# Fitting a nanobody to a bacterial rhodanese

The nanobody covers a patch of bacterial rhodanese where a helix, strands and several loops meet, mixing nonpolar side chains with lysines and aspartates. Nothing here is measured: the complexes are predicted, and each effect on binding is judged from a computed assessment of the interface.

Target sequence: MEILTSKQMVALAKQDIQEVDVNKANEMIKDSKTLIVDVREPGEFAEGHIAGAVNVPRGVLEFKLDPENSKELEHLQKKDLPMLVYCRSGSRSALAVQSIQKLGYSLAVSMIGGMEQWSKDGLPATCK

Starting nanobody: EVQLVESGGGLVQAGGSLRLSCVASGITFSGGYTAWYRQPPGNERDWVATIFDDLTAYADSVKGRFTVSRDNAKNTLYLQMNSLEPEDTATYYCWDYRNNIWGQGTLVTVSS

Computed backbone of the complex, before any changes:
């Protein structure tokens, strides 16, 4: 088994998933029933996030999105809807999407550049 | 005027196949989220399949039997239905999320 760095693990995840840039992500959230999942830590979320996002930290994501394990987030457990998954820069969300595809979230995509690129492009964020 | 028109429904024996079409006018399907739903007699509308860009997802009850696809040049959404069962009897609707519009539906009856 080849030992990988974290960057190599992310690069491999990106080969297995679909990614969208921030412009496509912005269209997804305006024009669809897109579920928005912020996999950053709660402190990051509290300082600014995409309106409508639910904070589900990467470390618990698979358990919160598994209906066999939890009913807390039933509104996110919708496999018929697109899901936009993002983090600070796109690395954690790439790993997250690779993982939850195995739970049946076939319409999940990772946002390239994460909240950093979102903010850099002047797209709206909220603390609520 | 924005409109979705389904076609291809009909009566088919169990084990048979049908291909449904949904033609859009006034909008384009490319780059969007579109789906098939079905309403069995006397029941609520149930999700069948979704296509979003290159991604597809299917309800468990149809997985492996149904295939959703899109022809952007013809602005048409398709649902290929194989190995049909009587429980697949329903009116099938296409839906476009961006414009929040439904077609009028096409009836599929699967006889045993």
């Amino acid at each position: 088994m080849e030992i990988l760095t974290s960057k190599q693990m992310v690069a491999l995840a990106k080969q297995d998933i679909q990614e969208v840039d921030v412009n496509k992500a912005n269209e997804m959230i305006k024009d669809s029933k897109t579920l928005i999942v912020d996999v950053r830590e709660p402190g990051e979320f509290a300082e600014g996030h995409i309106a409508g996002a639910v904070n589900v930290p990467r470390g618990v994501l698979e358990f919160k999105l598994d209906p066999e394990n939890s009913k807390e987030l039933e509104h996110l457990q919708k496999k018929d809807l697109p899901m936009l998954v993002y983090c600070r820069s796109g690395s954690r969300s790439a790993l997250a999407v690779q993982s939850i595809q195995k739970l049946g979230y076939s319409l999940a995509v990772s946002m390239i550049g994460g909240m950093e690129q979102w903010s850099k492009d002047g797209l709206p964020a909220t603390c609520k | 005027e924005v409109q979705l028109v389904e076609s291809g429904g009909g009566l088919v024996q169990a084990g048979g196949s049908l291909r449904l079409s949904c033609v859009a006018s006034g909008i384009t399907f490319s780059g969007g989220y579109t789906a098939w739903y079905r309403q069995p007699p006397g029941n609520e509308r149930d999700w069948v399949a979704t296509i979003f860009d290159d991604l597809t997802a299917y309800a468990d009850s149809v997985k492996g039997r149904f295939t959703v696809s899109r022809d952007n040049a013809k602005n048409t959404l398709y649902l290929q239905m194989n190995s049909l069962e009587p429980e697949d009897t329903a009116t099938y609707y296409c839906w476009d999320y961006r414009n929040n519009i439904w077609g009028q539906g096409t009836l599929v009856t699967v006889s045993s």

Numbering is sequential along each chain, rather than by an antibody scheme. Residues belong to the nanobody unless marked as the target's. Each variant is built on and compared with the template, the best design so far.

## CDR contacts around the patch

Q: Ala57 in CDR2 rests on target Leu107. Tyr97 in CDR3 lies along target Asp31, Ser32 and Lys33, hydrogen bonding to the serine's backbone. What do A57L and Y97N do together?

A: They are predicted to impair binding, and no reliable pose emerges. Leucine may crowd its site, or asparagine may cover too little of the target loop.

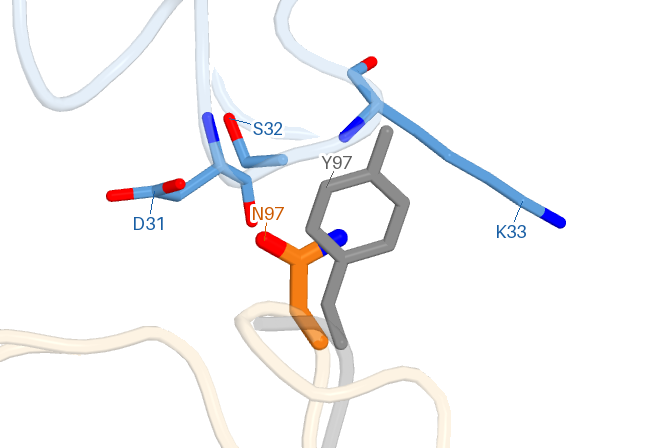
Y97N overlaid on the earlier pose, with the old side chain gray, the new one orange and target Asp31, Ser32 and Lys33 blue. These views use one predicted model apiece and draw its polar contacts as dashes; the discussion ignores those that don't recur across predictions.

Q: Leu55 in CDR2 sits against target Gln18 and Leu107. How does L55F fare?

A: Predicted affinity is lower. The nanobody cannot be placed with confidence, so a poor fit of the rigid ring is only a possibility.

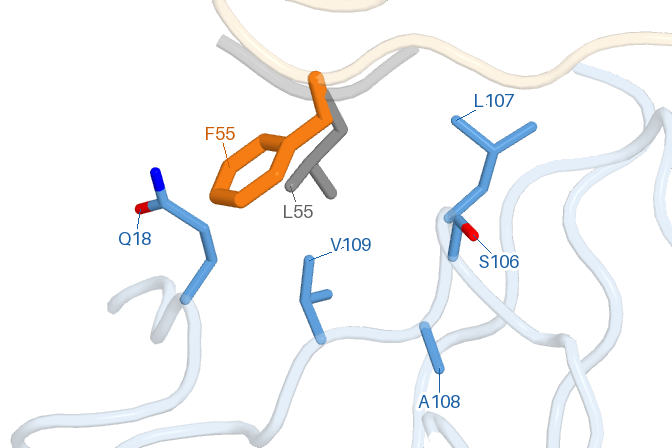
L55F overlaid on the earlier pose, near target Gln18, Leu107 and Val109.

Q: Tyr33 in CDR1 hydrogen bonds to the backbone of target Asp80 and touches target Leu81 and Pro82, while Arg98 in CDR3 meets target Asp31. What follows from Y33R with R98K?

A: The pair is predicted to impair binding, so the starting design remains the template. The pose is uncertain. A charge beside nonpolar residues could be costly, but neither edit is tested alone.

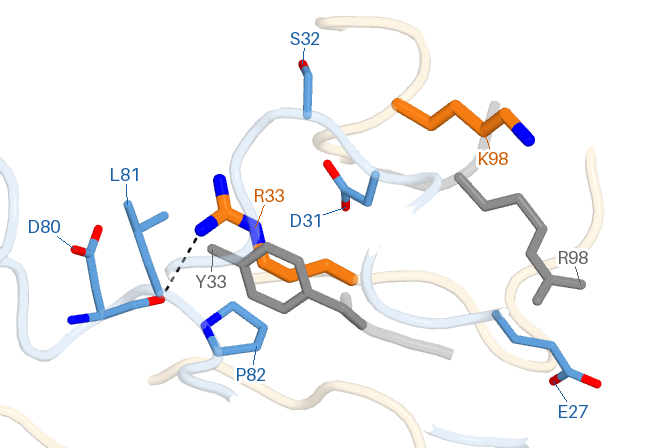
Y33R and R98K with target Asp31, Asp80, Leu81 and Pro82.

Q: Ala57 still touches target Leu107, and Tyr97 the target loop from Asp31 to Lys33. What about A57G with Y97R?

A: Predicted affinity is far higher, and this variant becomes the template. In a shifted pose, Arg97 forms a salt bridge with target Asp31 and touches target Lys33, while Gly57 only grazes target Ser106 and Leu107. Framework Trp47 reaches target Leu107, and Thr56 and Tyr58 gain backbone hydrogen bonds to target Gln18 and Ser106, respectively. Thr50 loses its bond to the backbone of target Asp80. Removing a methyl group may let CDR2 settle differently, though either edit could drive the gain.

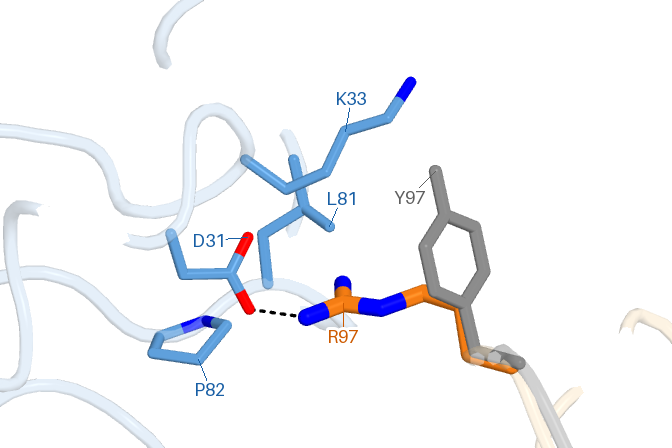
Y97R near target Asp31 and Lys33, with the old binder overlaid on the new pose.

## The target's strands and the loop around its Pro82

Q: Leu55 now lies against target Gln18, Leu107 and Val109. What does L55Y do?

A: It is predicted to impair binding severely, leaving no dependable pose. As with phenylalanine, an aromatic ring may be too bulky here.

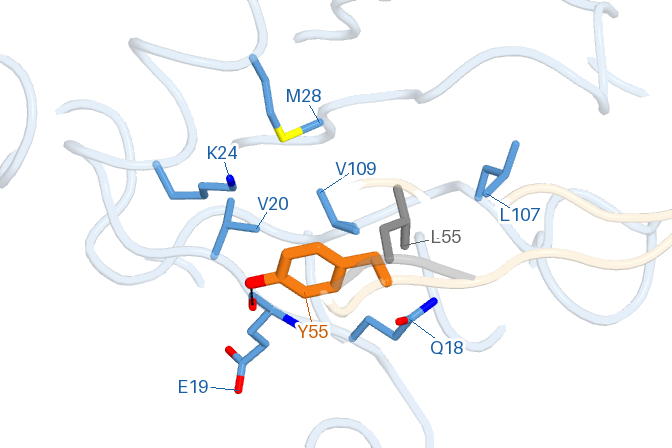
L55Y with target Gln18, Val20, Leu107 and Val109.

Q: Tyr33 hydrogen bonds to the backbone of target Asp80 and leans on target Pro82. How does Y33I compare?

A: Predicted affinity is higher, and the edit is kept. Ile33 holds the proline contact without the hydrogen bond. Thr50 regains its bond to target Asp80, Trp95 meets target Leu81, and Arg97 bonds to the backbone of target Lys33. Leu55 and Thr56 lose their interactions with target Gln18, and Asp60 its salt bridge to target Lys79. A compact nonpolar side chain probably suits the proline while letting Thr50 approach the loop.

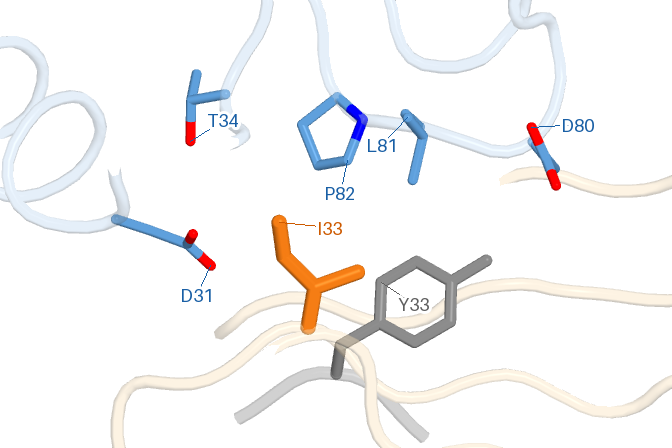
Y33I beside target Asp80, Leu81 and Pro82.

Q: Thr50 in CDR2 bonds to the backbone of target Asp80 and touches target Leu107. What is the effect of T50I?

A: Predicted affinity is much lower, and the pose is unresolved. Isoleucine adds bulk and lacks a hydroxyl, which may leave the target backbone without a partner.

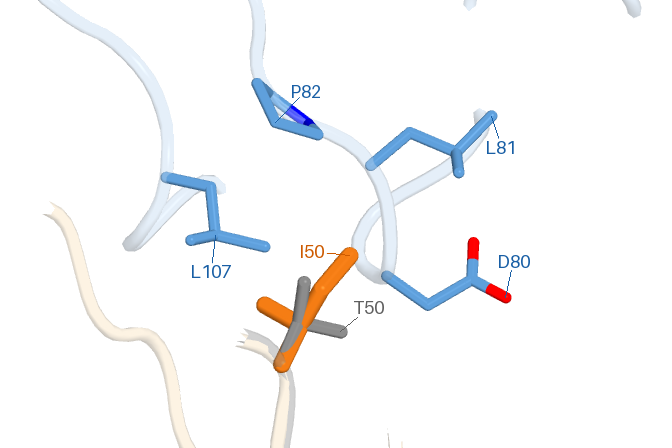
T50I overlaid on the earlier pose, near target Asp80 and Leu107.

## The CDR3 edge

Q: Neither Arg98 nor Asn100 touches the target consistently. What happens with R98T and N100E?

A: Together they are predicted to improve binding, and both enter the template. Neither new residue makes a lasting contact. Trp95 and Arg97 leave target Leu81, and Arg97 loses its bond to the backbone of target Lys33. The contacts do not explain the gain.

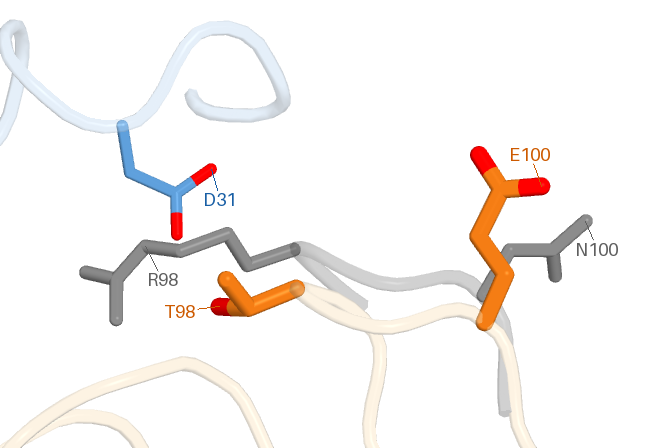
R98T and N100E with target Asp31.

## CDR1, CDR2 and the nonpolar surface

Q: Thr50 engages target Asp80 and Leu107, while Phe52 rests on target Met28 and Pro82. How do T50M and F52W fare?

A: They are predicted to impair binding greatly, with no trustworthy pose. Both add bulk and methionine removes the hydroxyl, so crowding, a lost hydrogen bond or both could be responsible.

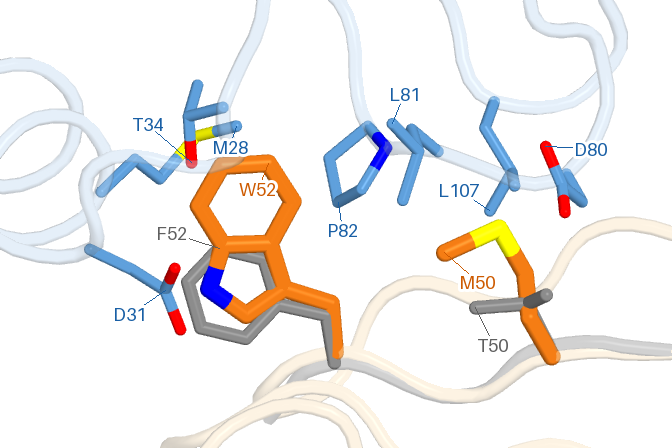
T50M and F52W overlaid on the earlier pose, near target Met28, Asp80, Pro82 and Leu107.

Q: With Phe52 against target Met28 and Pro82, what does F52N do?

A: Predicted affinity is far lower. Asn52 merely brushes the proline, and Asp53 no longer rests against target Lys24. A short polar amide seems a poor cover for this greasy surface.

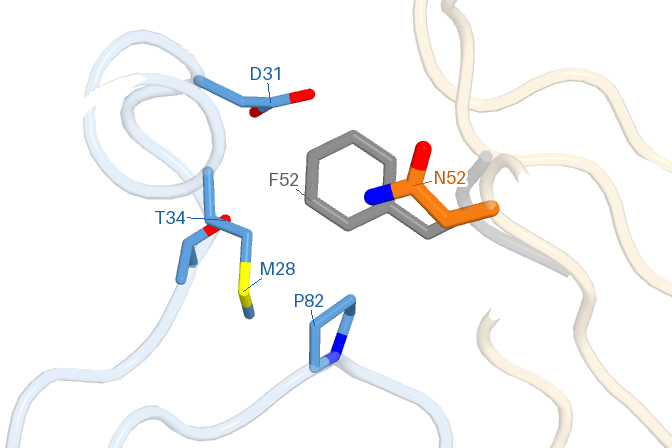
F52N with target Met28 and Pro82.

Q: Leu55 now touches target Pro82, Leu107 and Val109. Arg97 lies against target Lys33, another positive charge. What comes of L55F with R97E?

A: The combination is predicted to impair binding. Phe55 contacts target Gln18, Val20 and Val109, while Glu97 touches target Lys33. Any relief of charge repulsion may be outweighed by the altered packing at position 55.

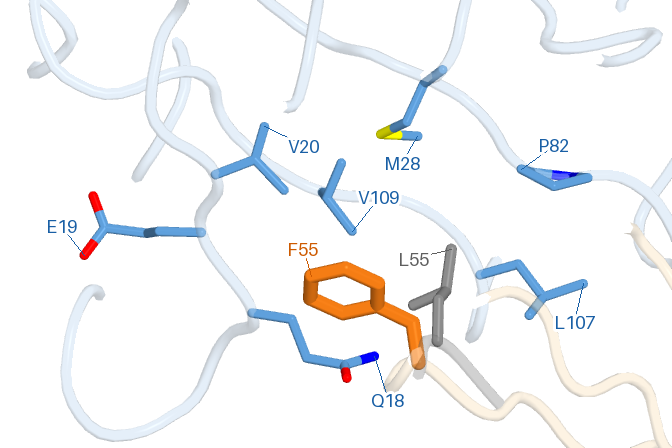
L55F, from the paired edits, with target Gln18, Val20 and Val109.

Q: Starting from the same Leu55 contacts, what does L55F do alone?

A: Predicted affinity is much lower. The ring again trades target Pro82 and Leu107 for target Gln18 and Val20, although Phe52 picks up target Leu107. Leucine's branched shape apparently fits better. The milder loss in the preceding variant suggests that R97E partly compensates there.

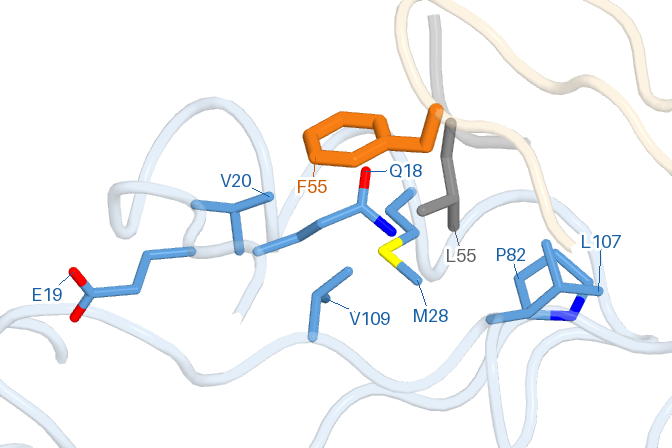
L55F with target Gln18, Val20, Pro82, Leu107 and Val109.

Q: Ile33 contacts target Asp31 and Pro82. How does I33H compare?

A: It is predicted to impair binding sharply. His33 keeps only the proline contact. Interactions with target Gln18 and Lys79 return, but Thr50 loses its bond to target Asp80 and Leu55 leaves target Pro82. This resembles the Tyr33 arrangement, suggesting that a ring here keeps Thr50 from the loop.

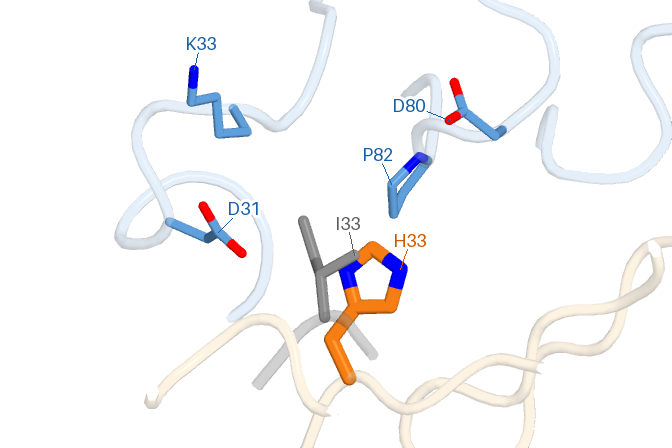
I33H near target Asp31, Asp80 and Pro82.

Q: Phe52 still spans target Met28 and Pro82. What about F52L?

A: Predicted affinity is about the same, and the template keeps phenylalanine. Leu52 reaches the same residues, so nonpolar coverage seems to matter more than aromaticity. Elsewhere, Ile33 moves from target Asp31 to Ser32, Trp95 regains target Leu81, Arg97 bonds to the backbone of target Lys33, and Tyr58 loses its bond to target Ser106.

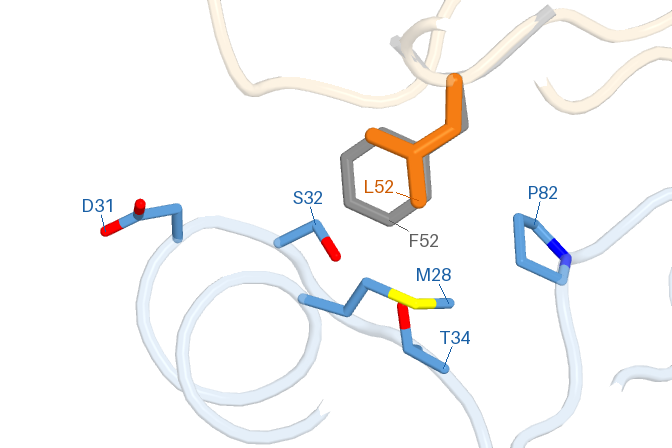
F52L with target Met28 and Pro82.

## Backbone contacts and the rim

Q: Thr56 only skims target Gln18, Ser106 and Leu107. What does T56Y do?

A: Predicted affinity is far lower. Tyr56 makes a backbone hydrogen bond to target Gln18, but Leu55 slides from target Pro82 and Leu107 toward target Gln18, Val20 and Met28. That displacement echoes L55F and may cost more than the bond provides.

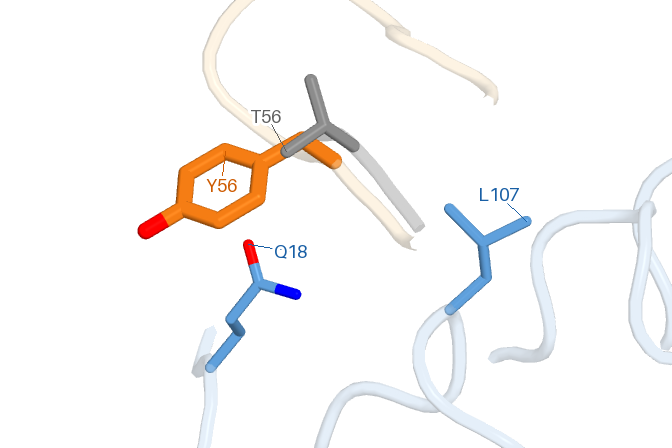
T56Y with target Gln18 and Leu107.

Q: Tyr58 makes a backbone hydrogen bond to target Ser106. What follows from Y58F?

A: Predicted binding is essentially unchanged, and tyrosine stays. Phe58 keeps the bond, as expected when the side-chain hydroxyl takes no part. Leu55 loses target Pro82, suggesting that this contact alone is not decisive.

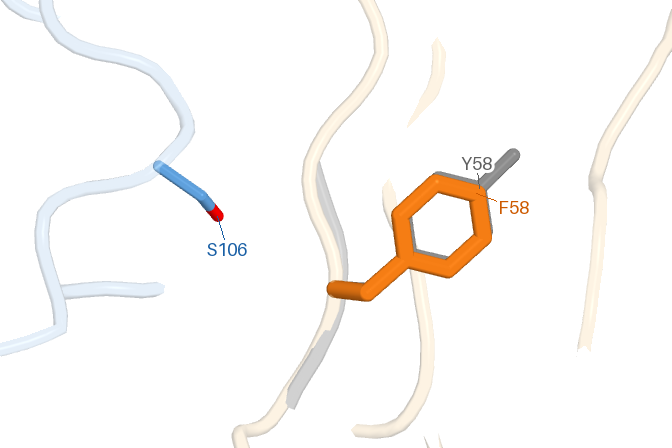
Y58F beside target Ser106.

Q: Arg97 sits against the like-charged target Lys33. How does R97Y fare?

A: It is predicted to improve binding and joins the template. Tyr97 makes a backbone hydrogen bond to target Lys33, hydrogen bonds to target Asp80 and rests on target Leu81. Glu100 gains a salt bridge with target Lys33. The neutral ring plausibly removes repulsion while linking both target loops. Tyrosine's return also hints that A57G drives the earlier gain, although the surrounding sequence differs.

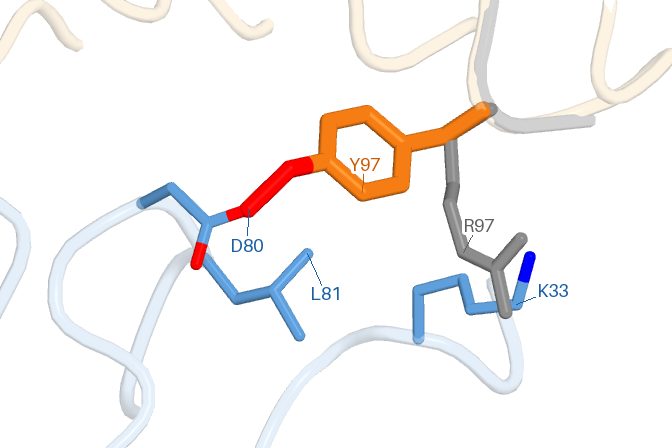
R97Y with target Lys33, Asp80 and Leu81.

## The whole interface

The best design carries Y33I, A57G, R98T and N100E, with the original Tyr97 restored. Its modelled interface is confident, and its predicted affinity is far higher than the starting nanobody's.

Final nanobody: EVQLVESGGGLVQAGGSLRLSCVASGITFSGGITAWYRQPPGNERDWVATIFDDLTGYADSVKGRFTVSRDNAKNTLYLQMNSLEPEDTATYYCWDYTNEIWGQGTLVTVSS

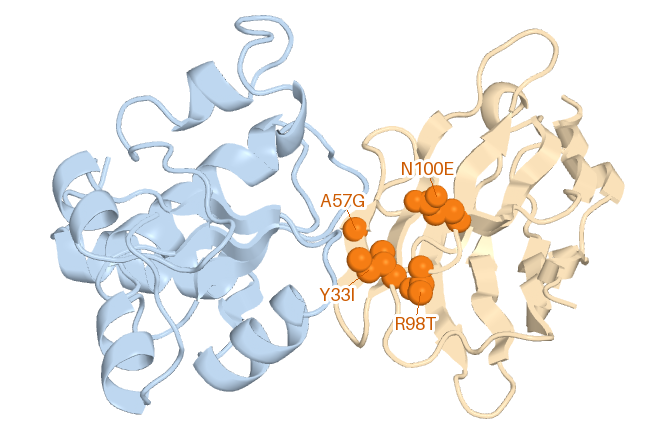
The final complex, with the target pale blue, the binder pale orange and side chains that differ from the start as orange spheres.

The predictions favor moderately sized nonpolar side chains over target Met28, Pro82, Leu107 and Val109: isoleucine at 33, phenylalanine or leucine at 52, and leucine at 55, supported by Trp47 and with glycine at 57. Target Asp80 is best served by hydroxyl partners, Thr50 for its backbone along with Tyr37 and Tyr97. At the rim, acidic Asp53 and Glu100 pair with target Lys24 and Lys33, and either tyrosine or phenylalanine at 58 keeps the backbone bond to target Ser106.

The predictions disfavor aromatic rings at 55, tyrosine at 56, polar rings at 33, a small polar residue at 52, larger nonpolar replacements for Thr50, and a positive charge at 97 when it lies beside target Lys33.